# Side-chain changes in a minibinder for a bacterial DUF4157 domain-containing protein

Target, a bacterial DUF4157 domain-containing protein: MTGAVPAALVASLLSVVHGYTGYPVPIDPPAVVLLPHAQLEAMACTHPCAVMGFAEPDGTIALDDTLRIGVDPAETSILVHELTHFLQRAAAHGAAATDCAAWLEREREAYDVQYRWLRDTAPNMREFSIRLARLGTHPMIPPCRPGQAAPADAPGIAPG

Starting binder: QSRFYMYSNDEKFIKRLKKTLQEFAKEKNMSFVKKIKKTKDGSIIRHYTLKNKELDIHVIVRQN

This is the structural model for those sequences.
């Protein structure tokens, strides 16, 4: 189903990400839209991929329309990850990451915020979230390689 | 039900993830089921399910 995530939920999650990161929240929150998987693939990948969320440079966030945002905490945490990227870009005045190290640090932070939110919001998932955080985020993020754009193939989460 | 999506081409990480999930399932008295599927483009999708009466956790890992 195509649609939009309610603005009140987006504002609530932005406030939480601000609390974890200290990044200022811009006056205009991002539009968050739900799109069919095929459309996400076309935006995020050069071949078929399992992307579930994509943050555009203009601030629009696109999520797979099968995600139960606001219902399932683990699926909602994908939006938390993308909202972290939104605030990272706003704090950098819209700039995308310019090299592998900058990109990896943005992803590490976004995963850290995602799992902190999940730990704090879903008590039944607290211990599991801690275990996932201990695995670290750097092995889950493919390294930058010559001639390769930021990894667009990350299942569930597009590169920020 | 809780769904976690991940991507990795790092075989050592995939082994660590599987071990971590198996240990967690054992500690919490959960069933642990692994399903592996190949996509048309040759990618591998690994679907781990950890379930007991309180939790229904799905971890989906794509490997190209």
């Amino acid at each position: 189903m195509t649609g939009a995530v309610p603005a009140a939920l987006v504002a609530s999650l932005l406030s939480v990400v601000h609390g974890y990161t200290g990044y200022p929240v811009p006056i205009d929150p991002p539009a968050v839209v739900l799109l069919p998987h095929a459309q996400l693939e076309a935006m995020a990948c050069t071949h078929p991929c399992a992307v579930m969320g994509f943050a555009e440079p203009d601030g629009t966030i696109a999520l797979d329309d099968t995600l139960r945002i606001g219902v399932d905490p683990a699926e909602t945490s994908i939006l938390v990850h993308e909202l972290t990227h939104f605030l990272q870009r706003a704090a950098a005045h819209g700039a995308a990451a310019t090299d592998c190290a900058a990109w990896l640090e943005r992803e590490r932070e976004a995963y850290d915020v995602q799992y902190r939110w999940l730990r704090d919001t879903a008590p039944n998932m607290r211990e599991f979230s801690i275990r996932l955080a201990r695995l670290g985020t750097h092995p889950m993020i493919p390294p930058c390689r010559p001639g390769q754009a930021a990894p667009a193939d990350a299942p569930g989460i597009a590169p920020g | 039900q809780s769904r976690f999506y991940m991507y990795s081409n790092d075989e050592k990480f995939i082994k660590r993830l599987k071990k971590t999930l198996q240990e967690f399932a054992k500690e919490k008295n959960m069933s642990f089921v692994k399903k592996i599927k190949k996509t048309k483009d040759g990618s591998i999708i690994r679907h781990y399910t950890l379930k007991n009466k309180e939790l229904d956790i799905h971890v989906i890992v794509r490997q190209n």

All structures and binding effects here are computed predictions, with no experimental measurement behind them.

## Variant 1

Q: What happens with proline in place of Phe13 and lysine in place of Arg62 in the starting binder?

A: Predicted binding is essentially unchanged. Helical Phe13 rests on target Leu135, Pro139 and Met140, whereas proline only grazes target Ile141. Lysine gives up the contacts of Arg62 with target Cys49 and Ala50. Why these losses cost so little is unclear. The starting binder remains the template.

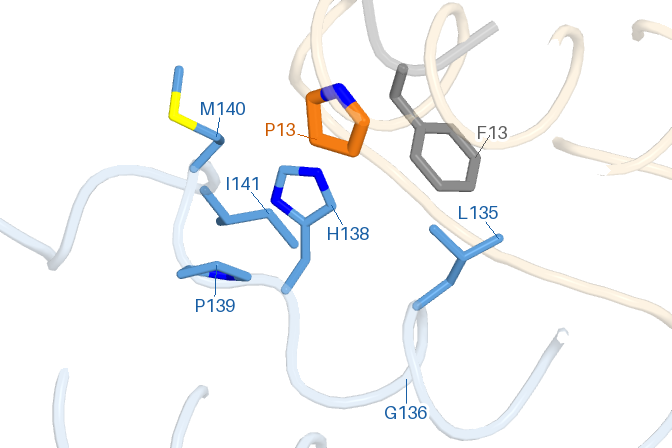
Proline in place of Phe13 near target Leu135, Pro139 and Met140, with the old side chain gray, the new one orange and target residues blue. Here and below, any dashes link polar atoms that lie close in one sampled model; the description keeps to bonds found in a majority of the models.

## Variant 2

Q: What does glutamine in place of the binder's Asn64 do?

A: Predicted affinity stays about level. The terminal asparagine has no lasting target contact, and the longer glutamine just brushes target Pro155. The change is not kept.

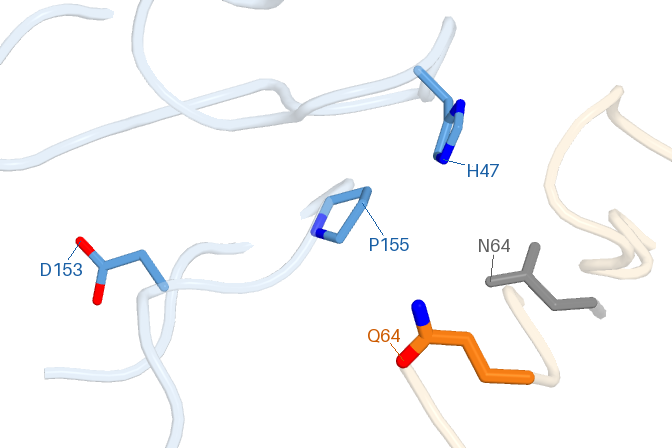
Glutamine in place of Asn64, near target His47, Asp153 and Pro155.

## Variant 3

Q: How does the binder fare with histidine in place of Ser2 and threonine in place of Arg62?

A: Predicted binding is improved. On the first strand, histidine keeps serine's contact with target Met125 and adds a hydrogen bond to target Asp72. Threonine, on the fourth strand, retains target Ala50 but loses Cys49. The new bond may help, though the changes are not separated here. Both enter the template.

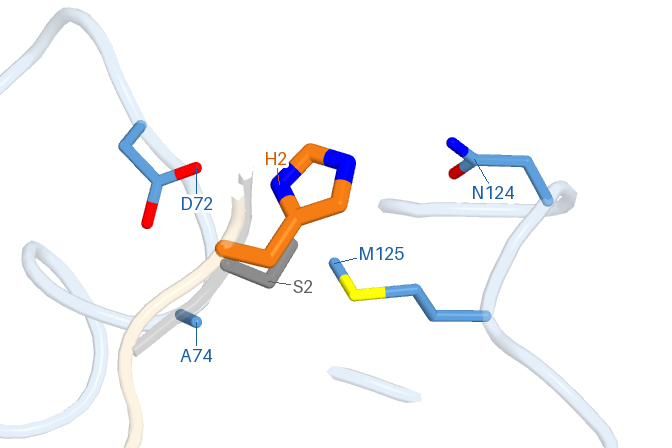
Histidine in place of Ser2, beside target Asp72 and Met125.

## Variant 4

Q: What follows from arginine in place of Glu27, tyrosine in place of Leu55 and serine in place of Thr62 in the binder?

A: Predicted affinity is lower. Arginine trades a salt bridge to target Arg131 for one to target Glu127, and now sits near Arg131's like charge. Tyrosine hydrogen-bonds to the backbone of target Asn124, where leucine packed, and serine nearly loses target Ala50. No single change can be blamed, and the template stands.

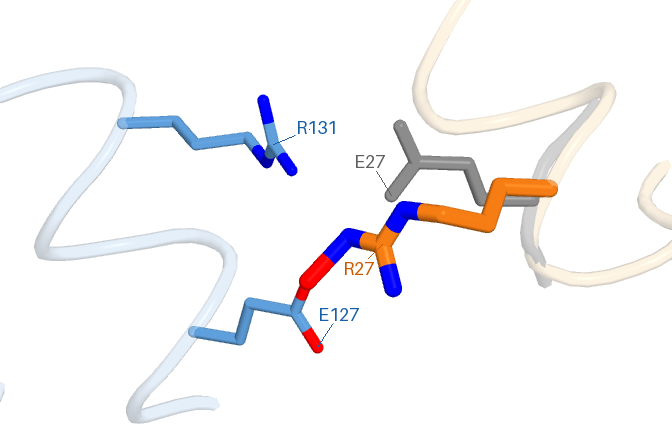
Arginine in place of Glu27, by target Glu127 and Arg131.

## Variant 5

Q: What is the effect of tryptophan in place of the binder's Phe13?

A: Predicted affinity is higher. Phenylalanine here lies against target Leu135 and Met140, and tryptophan against Leu135 and Pro139. Binder His2 and Arg3 also gain hydrogen bonds to target Asn124 and Asp72, respectively. The broader ring may suit this nonpolar patch, although the neutral proline variant suggests a ring is not essential. Trp13 joins the template.

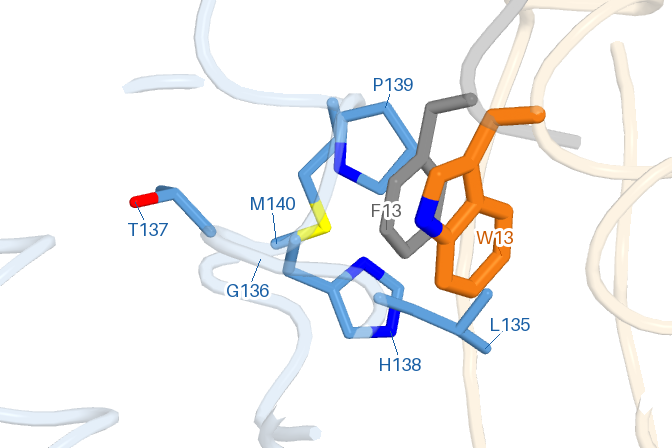
Tryptophan in place of Phe13, with target Leu135, Pro139 and Met140.

## Variant 6

Q: Suppose the binder has isoleucine in place of Leu17, threonine in place of Glu27 and phenylalanine in place of Leu50?

A: Predicted binding is reduced. Isoleucine scarcely reaches target Leu135, which leucine packed against, and threonine forfeits the salt bridge to target Arg131. Phenylalanine makes fuller contact with target Phe128, but apparently not enough to offset the losses along the helix. None is kept.

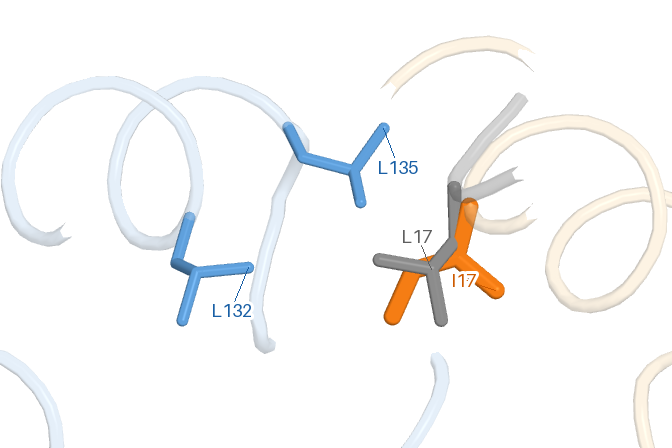
Isoleucine in place of Leu17, near target Leu132 and Leu135.

## Variant 7

Q: What results from alanine in place of Leu21, isoleucine in place of Phe24 and arginine in place of Lys28 on the binder's helix?

A: Predicted affinity is much lower. Alanine cannot reach target Phe128 as leucine did, and binder Ile57 loses that ring too. Isoleucine at 24 still meets target Phe128 and Arg131 but not Glu127, while arginine preserves the salt bridge to Glu127. Thinner hydrophobic cover over Phe128 is a likely cause. The template stays.

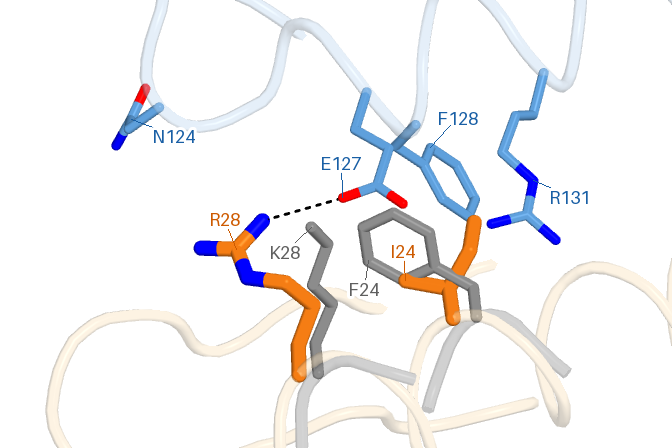
Isoleucine in place of Phe24 and arginine in place of Lys28, facing target Glu127, Phe128 and Arg131.

## Variant 8

Q: How do methionine in place of Leu17, alanine in place of Phe24 and glutamine in place of Glu27 affect the binder?

A: Predicted binding is greatly reduced. Methionine maintains the contact with target Leu135. Alanine still touches target Phe128 and Arg131, but with far less surface, and glutamine turns the Arg131 salt bridge into a hydrogen bond. Binder Phe4 also slips off Phe128. Removing the Phe24 ring may matter most, though it is not isolated. All are discarded.

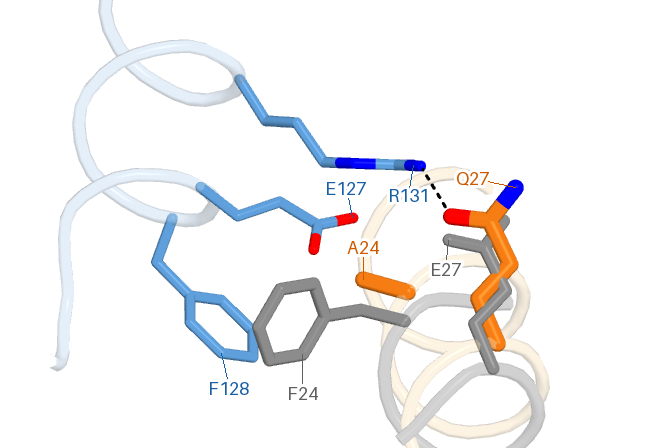
Alanine in place of Phe24 and glutamine in place of Glu27, opposite target Glu127, Phe128 and Arg131.

## Variant 9

Q: What comes of serine in place of the binder's Asp41?

A: Predicted binding is about the same. Either loop residue only skims target Pro48, so the charge seems unimportant. The template is retained.

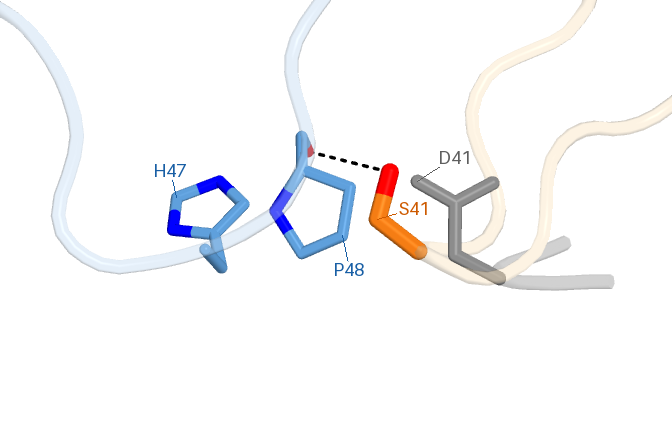
Serine in place of Asp41, near target His47 and Pro48.

## Variant 10

Q: What if the binder takes methionine in place of Gln1 along with serine in place of Asp41?

A: Again, predicted binding is essentially unchanged. Binder residue 1 hydrogen-bonds to target Arg68 through its backbone, which methionine does equally well. Serine settles closer against target Pro48, to no evident benefit. Neither is adopted here.

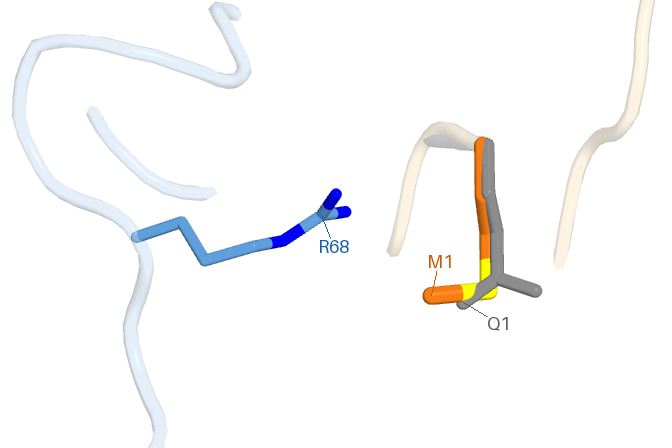
Methionine in place of Gln1, beside target Arg68.

## Variant 11

Q: How does the binder respond to tyrosine in place of Phe4 and lysine in place of Arg16?

A: Predicted affinity is lower. Phe4, on the first strand, nestles among target Ala74, Leu118, Met125, Phe128 and Leu132. Tyrosine loses Leu118, and its hydroxyl may sit poorly in such nonpolar surroundings. Lysine also weakens the helix's contact with target Leu135, so either change could be responsible. Both are dropped.

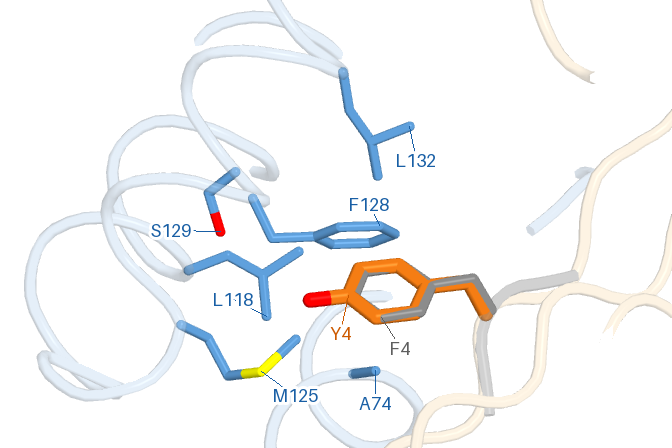
Tyrosine in place of Phe4, among target Ala74, Leu118, Met125, Phe128 and Leu132.

## Variant 12

Q: What happens with proline in place of Arg3 and aspartate in place of Tyr5 on the binder's first strand?

A: Predicted binding is sharply reduced. Proline packs against target Glu75 and Ile78 but loses arginine's salt bridge to Glu75 and its backbone hydrogen bond to target Asp72. Aspartate keeps target Met52 and gains a backbone bond to target Tyr111, yet abandons Leu67 and Ile78. Proline's missing amide hydrogen and a charge on a hydrophobic patch could both hurt. The template holds.

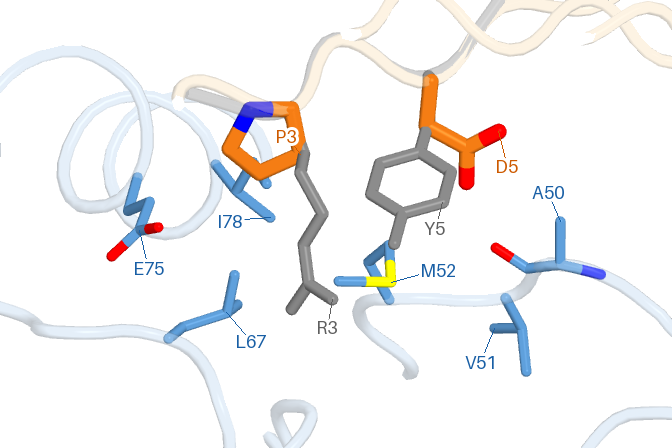
Proline in place of Arg3 and aspartate in place of Tyr5 near target Met52, Leu67, Glu75 and Ile78, with the old binder overlaid on the new pose.

## Variant 13

Q: What do histidine in place of Tyr7 and tryptophan in place of Glu23 do to the binder?

A: Predicted affinity is far lower. Histidine keeps target Met140 but loses tyrosine's contact with target Ala158. Tryptophan leans on target Arg131, which glutamate only brushed, and binder Glu27 loses its salt bridge there, perhaps through crowding. Binder Arg3's bond to target Asp72 also goes. Neither change is kept.

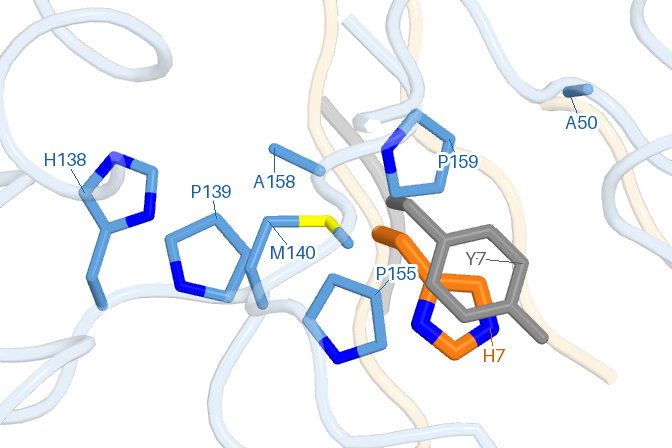
Histidine in place of Tyr7, near target Ala50, Met140 and Ala158.

## Variant 14

Q: What follows when the binder has phenylalanine in place of Tyr5, leucine in place of Met6 and serine in place of Asp41?

A: Predicted binding is improved. Phenylalanine keeps tyrosine's contacts with target Met52, Leu67 and Ile78, so the hydroxyl looks dispensable. Leucine meets target Met140, whereas methionine met Leu132. Binder Tyr7 gains a hydrogen bond to the backbone of target Ala50 and a contact with Ile157. Serine, neutral alone, still only grazes target Pro48, so the strand changes probably supply the gain. All three enter the template.

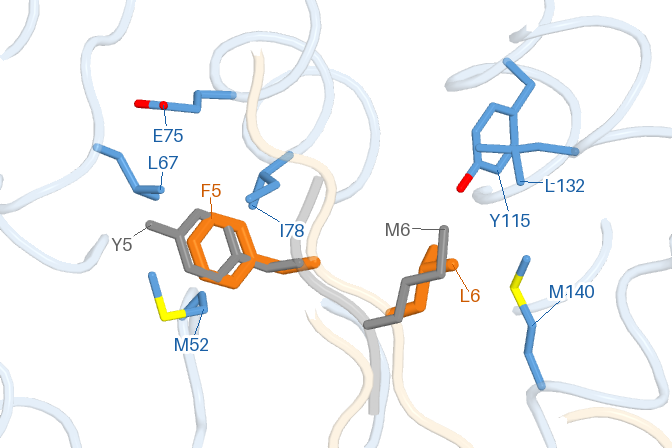
Phenylalanine in place of Tyr5 and leucine in place of Met6, with target Met52, Leu67, Ile78, Leu132 and Met140.

## Variant 15

Q: What does asparagine in place of the binder's His2 do?

A: Predicted affinity is lower. Asparagine still touches target Met125 but, like the original serine, makes no hydrogen bond to target Asp72. This suggests that histidine's reach to the carboxylate matters. His2 stays.

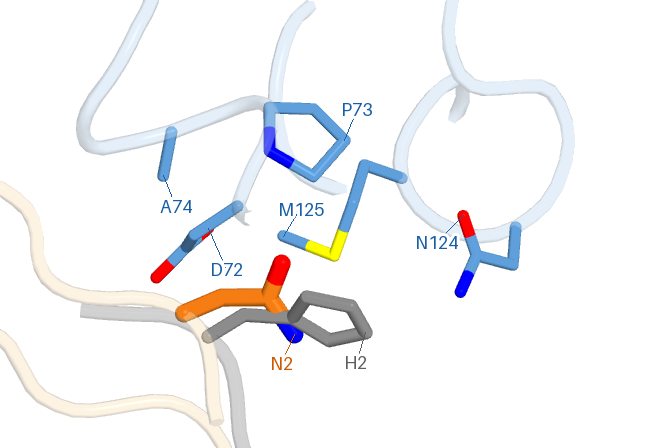
Asparagine in place of His2, beside target Asp72 and Met125.

## Variant 16

Q: What is the effect of serine in place of the binder's Leu6?

A: Predicted binding is strongly reduced. Leucine packs against target Met140, which the small, polar serine hardly reaches. Since methionine also made nonpolar contact from here, the position appears to need hydrophobic bulk. Leu6 stays.

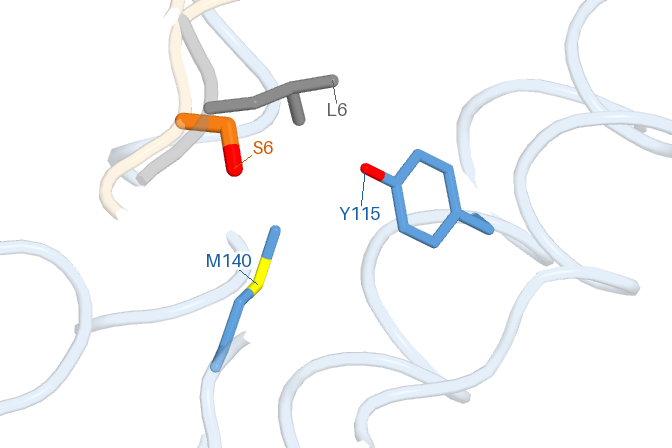
Serine in place of Leu6, near target Tyr115 and Met140.

## Variant 17

Q: How does the binder fare with asparagine in place of Phe4 and tyrosine in place of Glu27?

A: Predicted affinity is much lower. Asparagine loses target Tyr115 and Leu132 and only skims the rest of phenylalanine's pocket. Tyrosine hydrogen-bonds to target Glu127 but sacrifices the salt bridge to Arg131. The underfilled hydrophobic pocket is probably the larger problem, though both may contribute. The template stands.

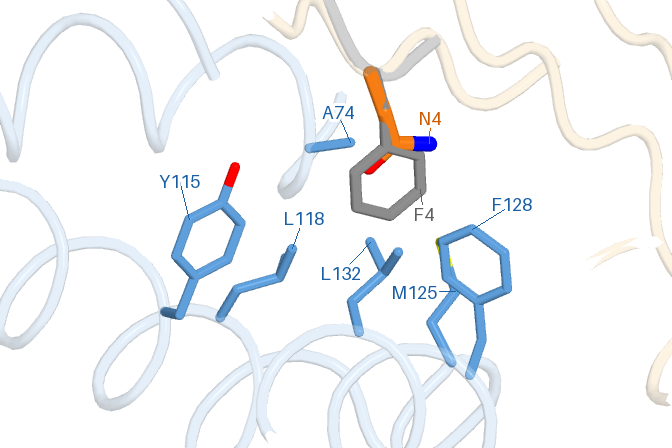
Asparagine in place of Phe4, among target Ala74, Tyr115, Leu118, Met125, Phe128 and Leu132.

## The final design and what the target favors

The best design is variant 14, carrying His2, Phe5, Leu6, Trp13, Ser41 and Thr62. Its interface is modelled with confidence, and its predicted affinity is much higher than the starting binder's.

Final binder: QHRFFLYSNDEKWIKRLKKTLQEFAKEKNMSFVKKIKKTKSGSIIRHYTLKNKELDIHVIVTQN

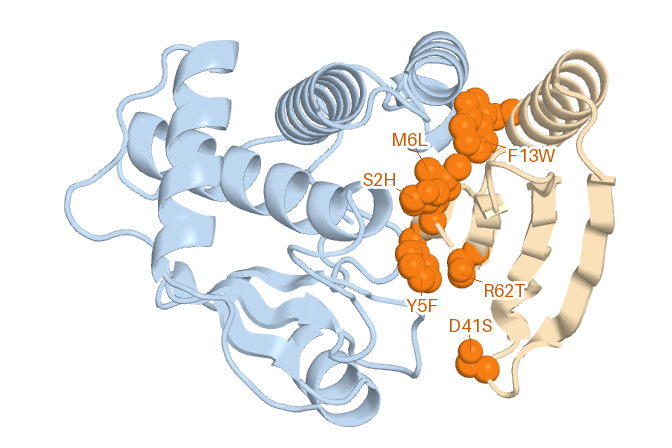
The final complex, with the target pale blue, the binder pale orange and side chains that differ from the start as orange spheres.

The predictions favor a first strand with a hydrophobic middle: Phe4 in the pocket around target Leu118, Met125 and Phe128, Phe5 on target Met52, Leu67 and Ile78, and Leu6 on target Met140. Polar contacts flank it, from binder His2 and Arg3 to target Asp72 and Glu75, and from binder Tyr7 to the target's Ala50 backbone.

On the binder's helix, they favor Trp13 by target Leu135 and Pro139, bulky Leu21 and Phe24 over target Phe128, and Glu27 and Lys28 paired with target Arg131 and Glu127, respectively. Binder positions 1, 41 and 64 appear tolerant.

The predictions discourage small or polar side chains at binder positions 4 to 6, proline at 3, shrinking 21 or 24, and losing the salt bridge from 27, though of these only the change at 6 is tested alone.